The target was the diphtheria toxin repressor of Corynebacterium diphtheriae.

Target sequence: MKDLVDTTEMYLRTIYELEEEGVTPLRARIAERLEQSGPTVSQTVARMERDGLVVVASDRSLQMTPTGRTLATAVMRKHRLAERLLTDIIGLDINKVHDEACRWEHVMSDEVERRLVKVLKDVSRSPFGNPIPGLDELGVGNSDAAVPGTRVIDAATSMPRKVRIVQINEIFQVETDQFTQLLDADIRVGSEVEIVDRDGHITLSHNGKDVELIDDLAHTIRIEEL

Starting nanobody, numbered sequentially along the chain: EVQLVESGGGVVQPGRSLRLSCAASGFKLDQSITHWVRQAPGKGLEWIGNIDPDDETEYNPSLKSLVTISRDDSTNTLYLQMNSLRAEDTAIYYCAKDSYYSDYDYRSLNFRYWGKGTLVTVSS

Co-folded model of the target and the binder:
């Protein structure tokens, strides 16, 4: 089957996700996440820059233009609405939701989104606590794109303390081993867990189970104090 | 899984050159930022430089004229070329894979994946 994935939208979504994670969007980050070579990423970014979607700043960071941000916002809105539908109504296995939403985000029409908003009970956040942006641009409400809470990497100390999980970024779902460990420990948005920094490694503890976050994911979980 | 293995260390005379290698597995050098770091006896870690997926490099300003980082994507091998070696360049040399939450300031040196290091001794 021909590839239905839109390269431009994939790059814009990646930049959007990196911003939410608090990670400087660099071409190197796109190369790693999309498993593409540096020259391929640089060529694609150059095309997107010519098309007025992004700017490569002097510090090498990728900054979306207003046009690029509008497109990225629409892609992310479609993704997160799809996650709500797949989880809340269809009941797809949570391990399969991300992959399906990744396919739908490029092809879902605005009309379908407007109807999804009417069918879904809660369109403020994805099942993983990620804000659903751009509802105002769709004409069906307001969105608060501000990410909640504080990254666990910025909050944990050597003193264990209890916090509530409020957001888990999409990149976490891609790392199968870590995602399975979270699920096995029943750690999800709303869970009250203990966090601790043990020798530079963040550990989440819930119901007697410990999950040590790998470095590539230590920034992807946001918490709030109890 | 992710592994980095350094080689090419040894005893070398002052003023000479040496090239170190780092064989990477479990990830691709043309898709990641990788670093060279060294530790002299009794000292802390010192960042040497990095290379990104598009072959762009950054160097510690104090070492910039003495080192060159390169890679060979066909063998997934990272290289550190060192020139005009001095006794103060005696150290264990490590390669490391970059971490996502390490922003542009690499001085924190808080990487998860490190090689075991290769010793370079500069002596007569």
């Amino acid at each position: 089957m021909k590839d239905l994935v839109d390269t431009t939208e994939m790059y814009l979504r990646t930049i959007y996700e990196l911003e939410e994670e608090g990670v400087t969007p660099l071409r190197a980050r796109i190369a790693e996440r999309l498993e593409q070579s540096g020259p391929t990423v640089s060529q694609t970014v150059a095309r997107m820059e010519r098309d007025g979607l992004v700017v490569v700043a002097s510090d090498r960071s990728l900054q979306m233009t207003p046009t690029g941000r509008t497109l990225a916002t629409a892609v992310m809105r479609k993704h997160r609405l799809a996650e709500r539908l797949l989880t809340d109504i269809i009941g797809l296995d949570i391990n399969k939701v991300h992959d399906e939403a990744c396919r739908w985000e490029h092809v879902m029409s605005d009309e379908v989104e407007r109807r999804l908003v009417k069918v879904l009970k809660d369109v403020s956040r994805s099942p993983f606590g990620n804000p659903i942006p751009g509802l105002d641009e769709l004409g069906v409400g307001n969105s608060d794109a501000a990410v909640p809470g504080t990254r666990v990497i910025d909050a944990a100390t050597s003193m264990p303390r209890k916090v509530r999980i409020v957001q888990i970024n999409e990149i976490f779902q891609v790392e199968t081993d870590q995602f399975t460990q979270l699920l096995d420990a029943d750690i999800r948005v709303g869970s009250e867990v203990e966090i601790v920094d043990r020798d530079g490694h963040i550990t989440l503890s819930h119901n007697g189970k410990d999950v040590e976050l790998i470095d590539d994911l230590a920034h992807t979980i946001r918490i709030e104090e109890l | 899984e992710v592994q980095l293995v350094e080689s090419g260390g040894g005893v070398v005379q002052p003023g000479r050159s040496l090239r170190l290698s780092c064989a990477a597995s479990g990830f691709k050098l043309d898709q990641s930022i990788t670093h060279w770091v060294r530790q002299a006896p009794g000292k802390g870690l010192e960042w040497i430089g990095n290379i990104d997926p598009d072959d762009e490099t950054e160097y510690n300003p104090s070492l910039k004229s003495l080192v060159t980082i390169s890679r060979d994507d066909s063998t997934n091998t990272l290289y550190l070329q060192m020139n005009s070696l001095r006794a103060e360049d005696t150290a264990i040399y490590y390669c490391a894979k970059d971490s996502y939450y390490s922003d542009y300031d690499y001085r924190s040196l808080n990487f998860r994946y490190w090689g075991k290091g290769t010793l370079v001794t500069v002596s007569s």

All structures and outcomes here came from computer predictions, and none was measured experimentally.

The first candidate put histidine in place of Asp54 in the nanobody's CDR2, and it underperformed the starting design in silico. The aspartate had rested against the target's Gly38 and hydrogen-bonded to Ser42 on the same helix. Histidine could not be placed reliably, so a preference for a small, charged acceptor here was only an inference. The starting design remained the baseline.

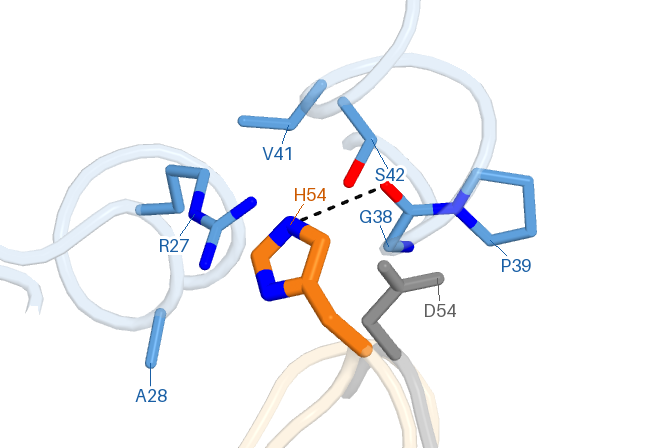
Histidine (orange) in place of Asp54 (gray), with target residues including Gly38, Pro39 and Ser42 in blue. Dashes in these pictures mark polar contacts in a single prediction; the description keeps to bonds found in a majority of the models.

Tyrosine in place of Gln31 in CDR1, together with glutamate in place of Asp54, came out behind in the prediction. Tyr31 lacked the glutamine's hydrogen bond to the backbone of target Glu35. The longer Glu54 reached the target's Arg27 and Arg60, but binder Glu56 and Lys97 lost their salt bridges to target Arg60 and Glu32, perhaps offsetting that gain. Neither change was kept.

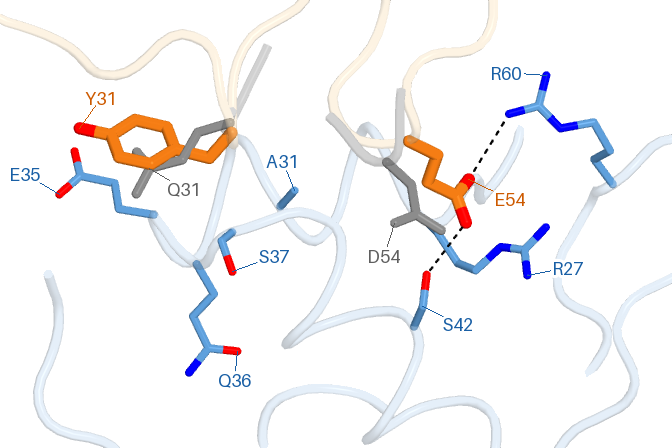
Tyrosine in place of Gln31 and glutamate in place of Asp54, with target Arg27, Glu35, Ser42 and Arg60.

With leucine in place of Pro53 in CDR2, predicted binding was essentially unchanged. Proline had touched the target's Ala28 and Ala31, while leucine spread over Arg27, Ala28, Gly38 and Val41. There seemed to be room for a larger hydrophobic group but no reward for it, and proline stayed.

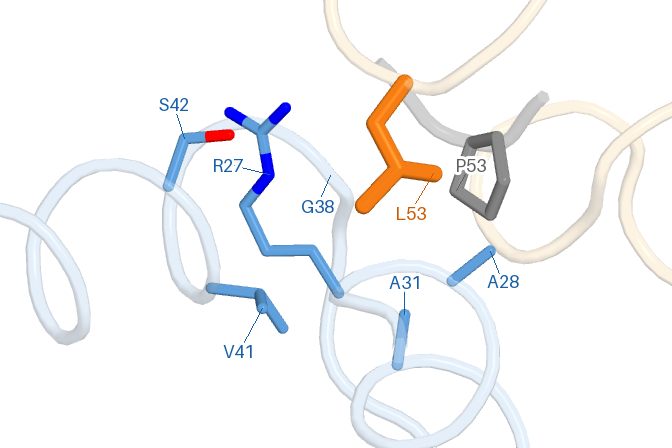
Leucine in place of Pro53, with target Arg27, Ala28, Ala31 and Val41.

A candidate carrying lysine in place of Gln31 and asparagine in place of Tyr101, in CDR3, was far inferior by the score and was dropped. Gln31 had engaged the target's Glu32, Glu35 and Gln36, and Tyr101 had covered its Ile153, Asp215 and His219. Disturbing two patches at once may have been too much, but the modelled pose was too uncertain to explain the loss.

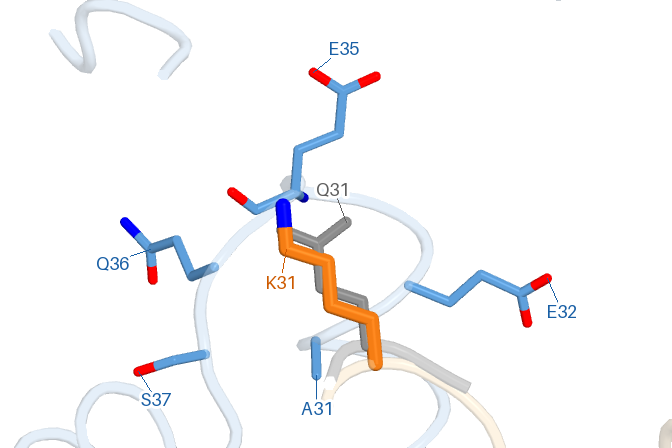
Lysine in place of Gln31, with target Glu32, Glu35 and Gln36.

Asparagine in place of Tyr100 and valine in place of Arg112, both in CDR3, finished about level with the baseline. The tyrosine had spanned the target's Arg29, Glu32, Asp216 and His219, of which asparagine retained only Asp216. Valine still touched target Asp215 but no longer Ile214. The aromatic ring at position 100 therefore looked dispensable, although neither change was adopted.

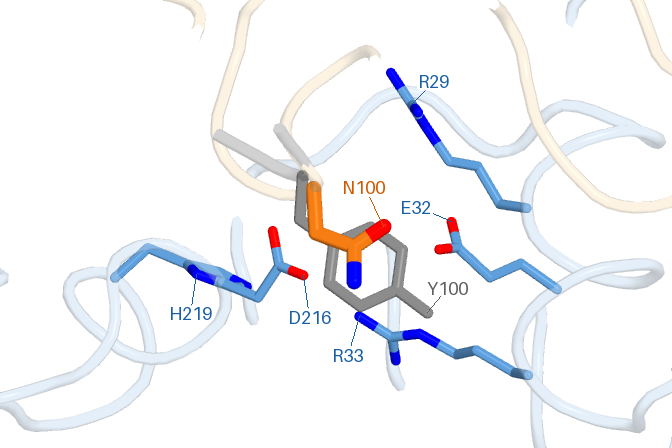
Asparagine in place of Tyr100, with target Arg29, Glu32, Asp216 and His219.

Tyrosines in place of Ser99 and Asp103 in CDR3 made no appreciable difference in silico. Position 99 only grazed the target before and after, and position 103 held no lasting contact with either side chain. New hydrogen bonds elsewhere, including one from binder Tyr100 to target Arg33, brought no net benefit, and the baseline stood.

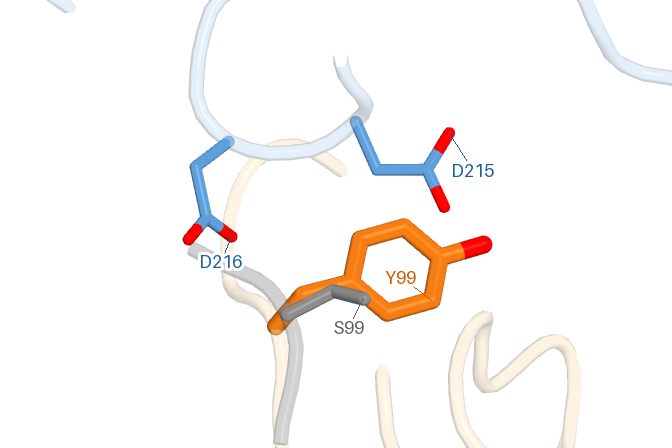
Tyrosine in place of Ser99, with target Asp215 and Asp216.

Leucine in place of Gln31, combined with arginine in place of Tyr100, was predicted to impair binding. Leucine's nonpolar side chain could not reproduce the hydrogen bond to the backbone of target Glu35. Arg100 bonded to the backbone of target Asp216 but brought its positive charge close to target Arg33. Either the lost bond or the repulsion could have been responsible, and both changes were discarded.

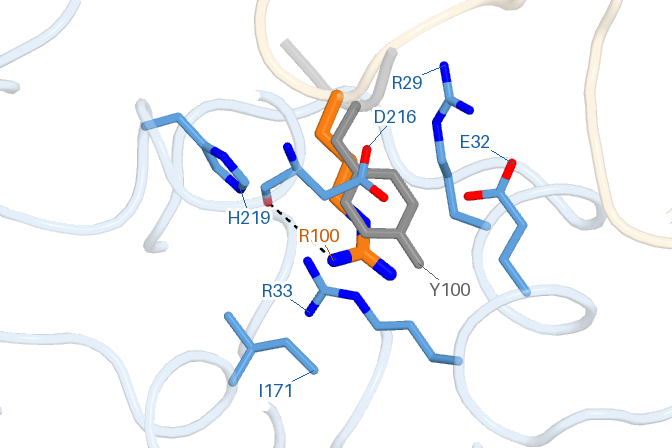
Arginine in place of Tyr100, with target Arg29, Arg33, Asp216 and His219.

Tyrosine in place of Gln31 was then tried alone, and it underperformed in silico. It still lay against the target's Glu35 and Gln36 and bonded to the Glu35 backbone. However, the main-chain hydrogen bonds from binder positions 31 and 30 to target Glu32 and Gly38 disappeared, suggesting that the ring altered how CDR1 was seated. Glutamine was retained.

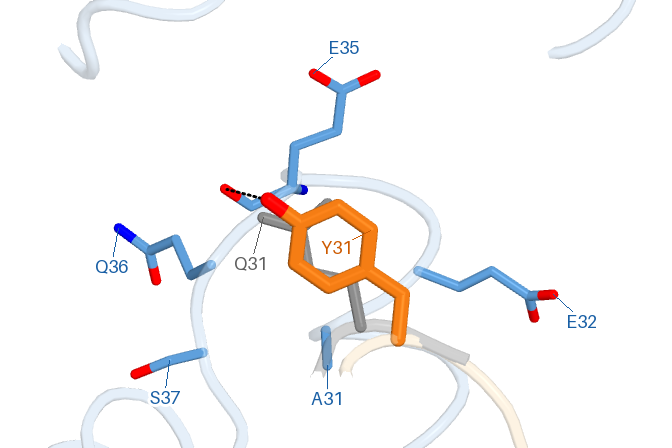
Tyrosine in place of Gln31, with target Glu32, Glu35, Gln36 and Ser37.

Pairing tyrosine in place of Gln31 with serine in place of Asp103 gave a candidate that was inferior by the score. This time Tyr31 preserved the glutamine's hydrogen bonds and Ser103 gained one to target Arg29, though binder Lys97 lost its salt bridge to target Glu32. The contacts did not clearly explain the result, but Tyr31 had now fared poorly both alone and in combination. The baseline was unchanged.

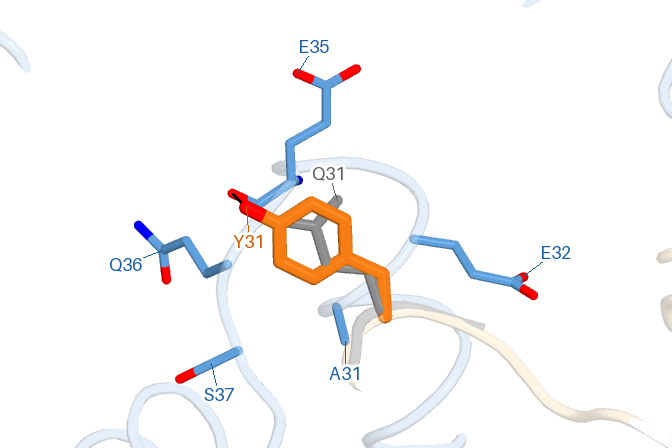
Tyrosine in place of Gln31, with target Ala31, Glu32, Glu35 and Ser37.

Arginines in place of Asp30 in CDR1 and Tyr104 in CDR3 came out behind in the prediction. Asp30 had sat against target Ser37, with a main-chain hydrogen bond to Gly38, whereas Tyr104 had only brushed target Arg60. No dependable arrangement emerged for either arginine, and the pair was not carried forward.

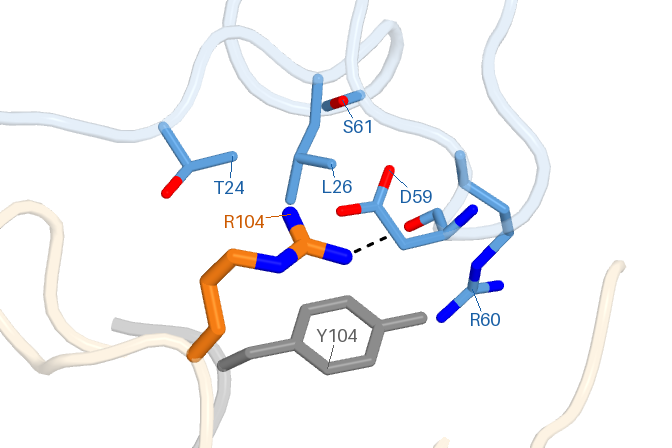
Arginine in place of Tyr104, with target Thr24, Leu26, Asp59 and Arg60.

On its own, arginine in place of Tyr104 outperformed the starting design in silico and became the baseline. It exchanged a glancing contact with target Arg60 for equally light ones with Thr24 and Asp59. A positive charge near that aspartate may have helped, though such faint contacts explained little. The comparison also pointed to Arg30 as the liability in the preceding pair.

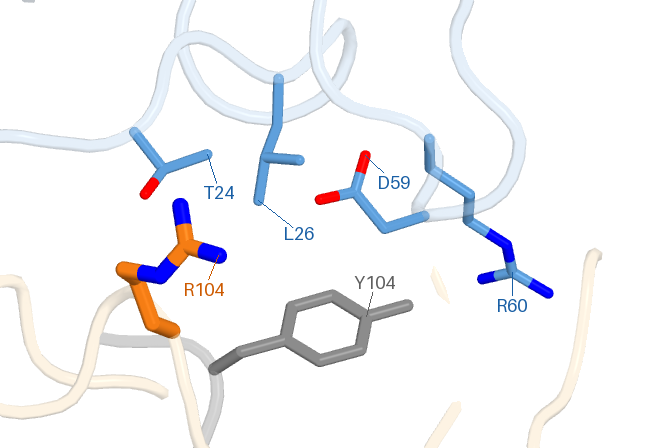
Arginine in place of Tyr104, with target Thr24, Asp59 and Arg60.

On that background, tyrosine in place of Asp30 and glutamate in place of Tyr100 were predicted to improve binding. Tyr30 kept the main-chain bond to target Gly38 and added contact with Ser37. In the baseline, Tyr100 had hydrogen-bonded to target Glu32. Glu100 instead formed a salt bridge with target Arg33 and a hydrogen bond to His219, while staying against Val23 and Arg29. That pairing plausibly outweighed its closeness to the target's acidic Glu21 and Glu32, but the two changes were not tested separately. Both entered the baseline.

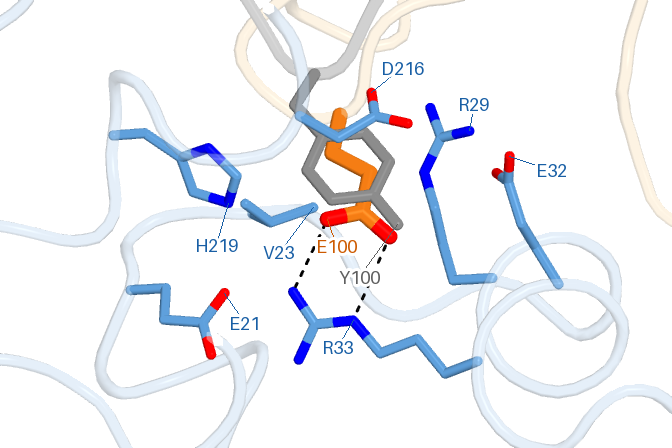
Glutamate in place of Tyr100, with target Glu21, Arg29, Glu32, Arg33 and His219.

Aspartate in place of Glu56 in CDR2, with lysine in place of Tyr101, roughly tied with the baseline by the score. The shorter Asp56 touched target Arg60 but no longer formed a salt bridge. Lys101 gave up target His219 while gaining a salt bridge to Asp215 and a hydrogen bond to the Gly200 backbone. Gains and losses may have cancelled, and neither change was kept.

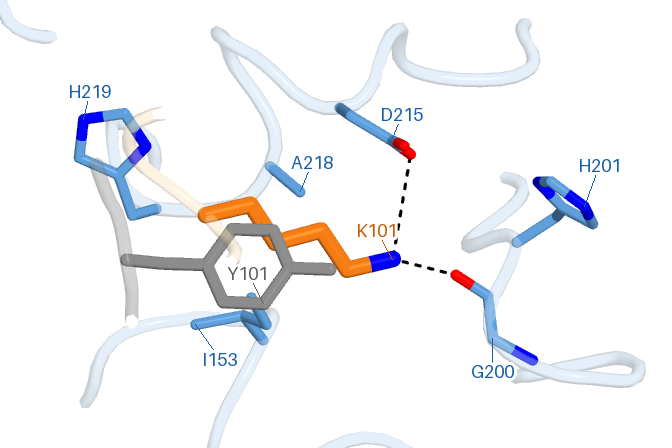
Lysine in place of Tyr101, with target Ile153, Gly200, Asp215 and His219.

Glutamate in place of Asp54 together with glycine in place of Arg104 underperformed in silico. Glu54 kept the hydrogen bond to target Ser42 and gained a salt bridge to Arg27, but lost touch with Pro39. In this baseline, Arg104 had lain against the target's Thr24 and Leu26 and bonded to the Asp59 backbone, and glycine supplied none of that. Losing the arginine was a likely cost, although Glu54 could have contributed, and the baseline held.

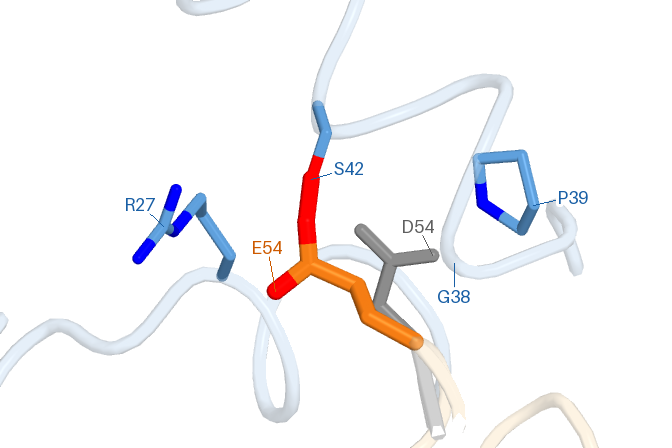
Glutamate in place of Asp54, with target Arg27, Gly38, Pro39 and Ser42.

Leucine in place of Tyr101 and tyrosine in place of Arg107, both in CDR3, came out ahead in the prediction and were kept. Leucine stayed against the target's Asp215 and His219 while releasing Ile153, and position 107 had no persistent target contact before or after. Elsewhere, the backbone of binder Ser99 gained a hydrogen bond to target Arg29, and binder Glu100 no longer sat close to target Glu32. The loop may have settled more comfortably, but neither change could be credited individually.

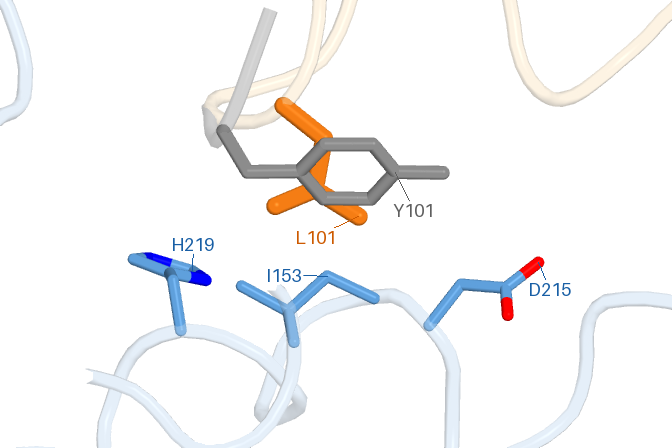
Leucine in place of Tyr101, with target Ile153, Asp215 and His219.

That candidate was the best of the run and was far superior to the starting design by the score. It carried Tyr30, Glu100, Leu101, Arg104 and Tyr107.

Final sequence: EVQLVESGGGVVQPGRSLRLSCAASGFKLYQSITHWVRQAPGKGLEWIGNIDPDDETEYNPSLKSLVTISRDDSTNTLYLQMNSLRAEDTAIYYCAKDSELSDRDYYSLNFRYWGKGTLVTVSS

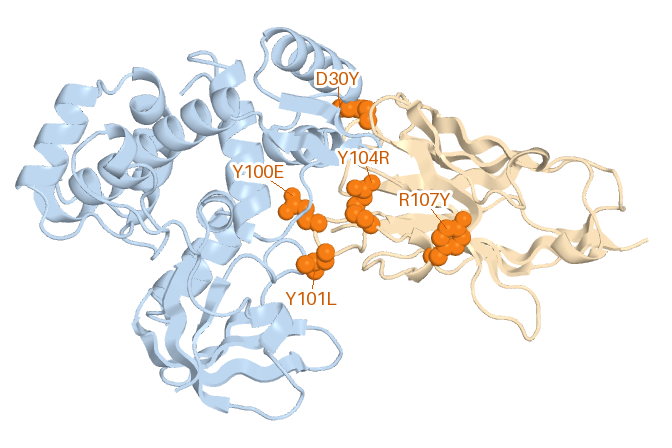
The whole final complex, with the target in pale blue, the binder in pale orange and the side chains that differ from the start as orange spheres.

Taken together, the predictions favored a binder that answered the target's mixed charges locally. In the final model, the binder's Asp52, Glu56 and Glu58 paired with target Arg60, its Asp98 with target Arg29, and its Glu100 with target Arg33. Conversely, binder Lys97 and Arg112 met target Glu32 and Asp215. Arginine at 104, beside the target's Thr24, Leu26 and Asp59, was the only change predicted to help on its own.

Around those charges, the predictions favored glutamine at binder position 31, against the target's Glu35 and Gln36, and aspartate at 54, bonded to target Ser42. They favored tyrosine at 30 jointly with glutamate at 100, and leucine at 101, against target Asp215 and His219, jointly with tyrosine at 107. They disfavored tyrosine at 31, histidine at 54 and, alongside Arg104, arginine at 30. Lysine or leucine at 31, glutamate at 54, arginine at 100, asparagine at 101 and glycine at 104 were suspect too, but were seen only in paired changes. Extra bulk at 53, 99 and 103 brought no predicted gain.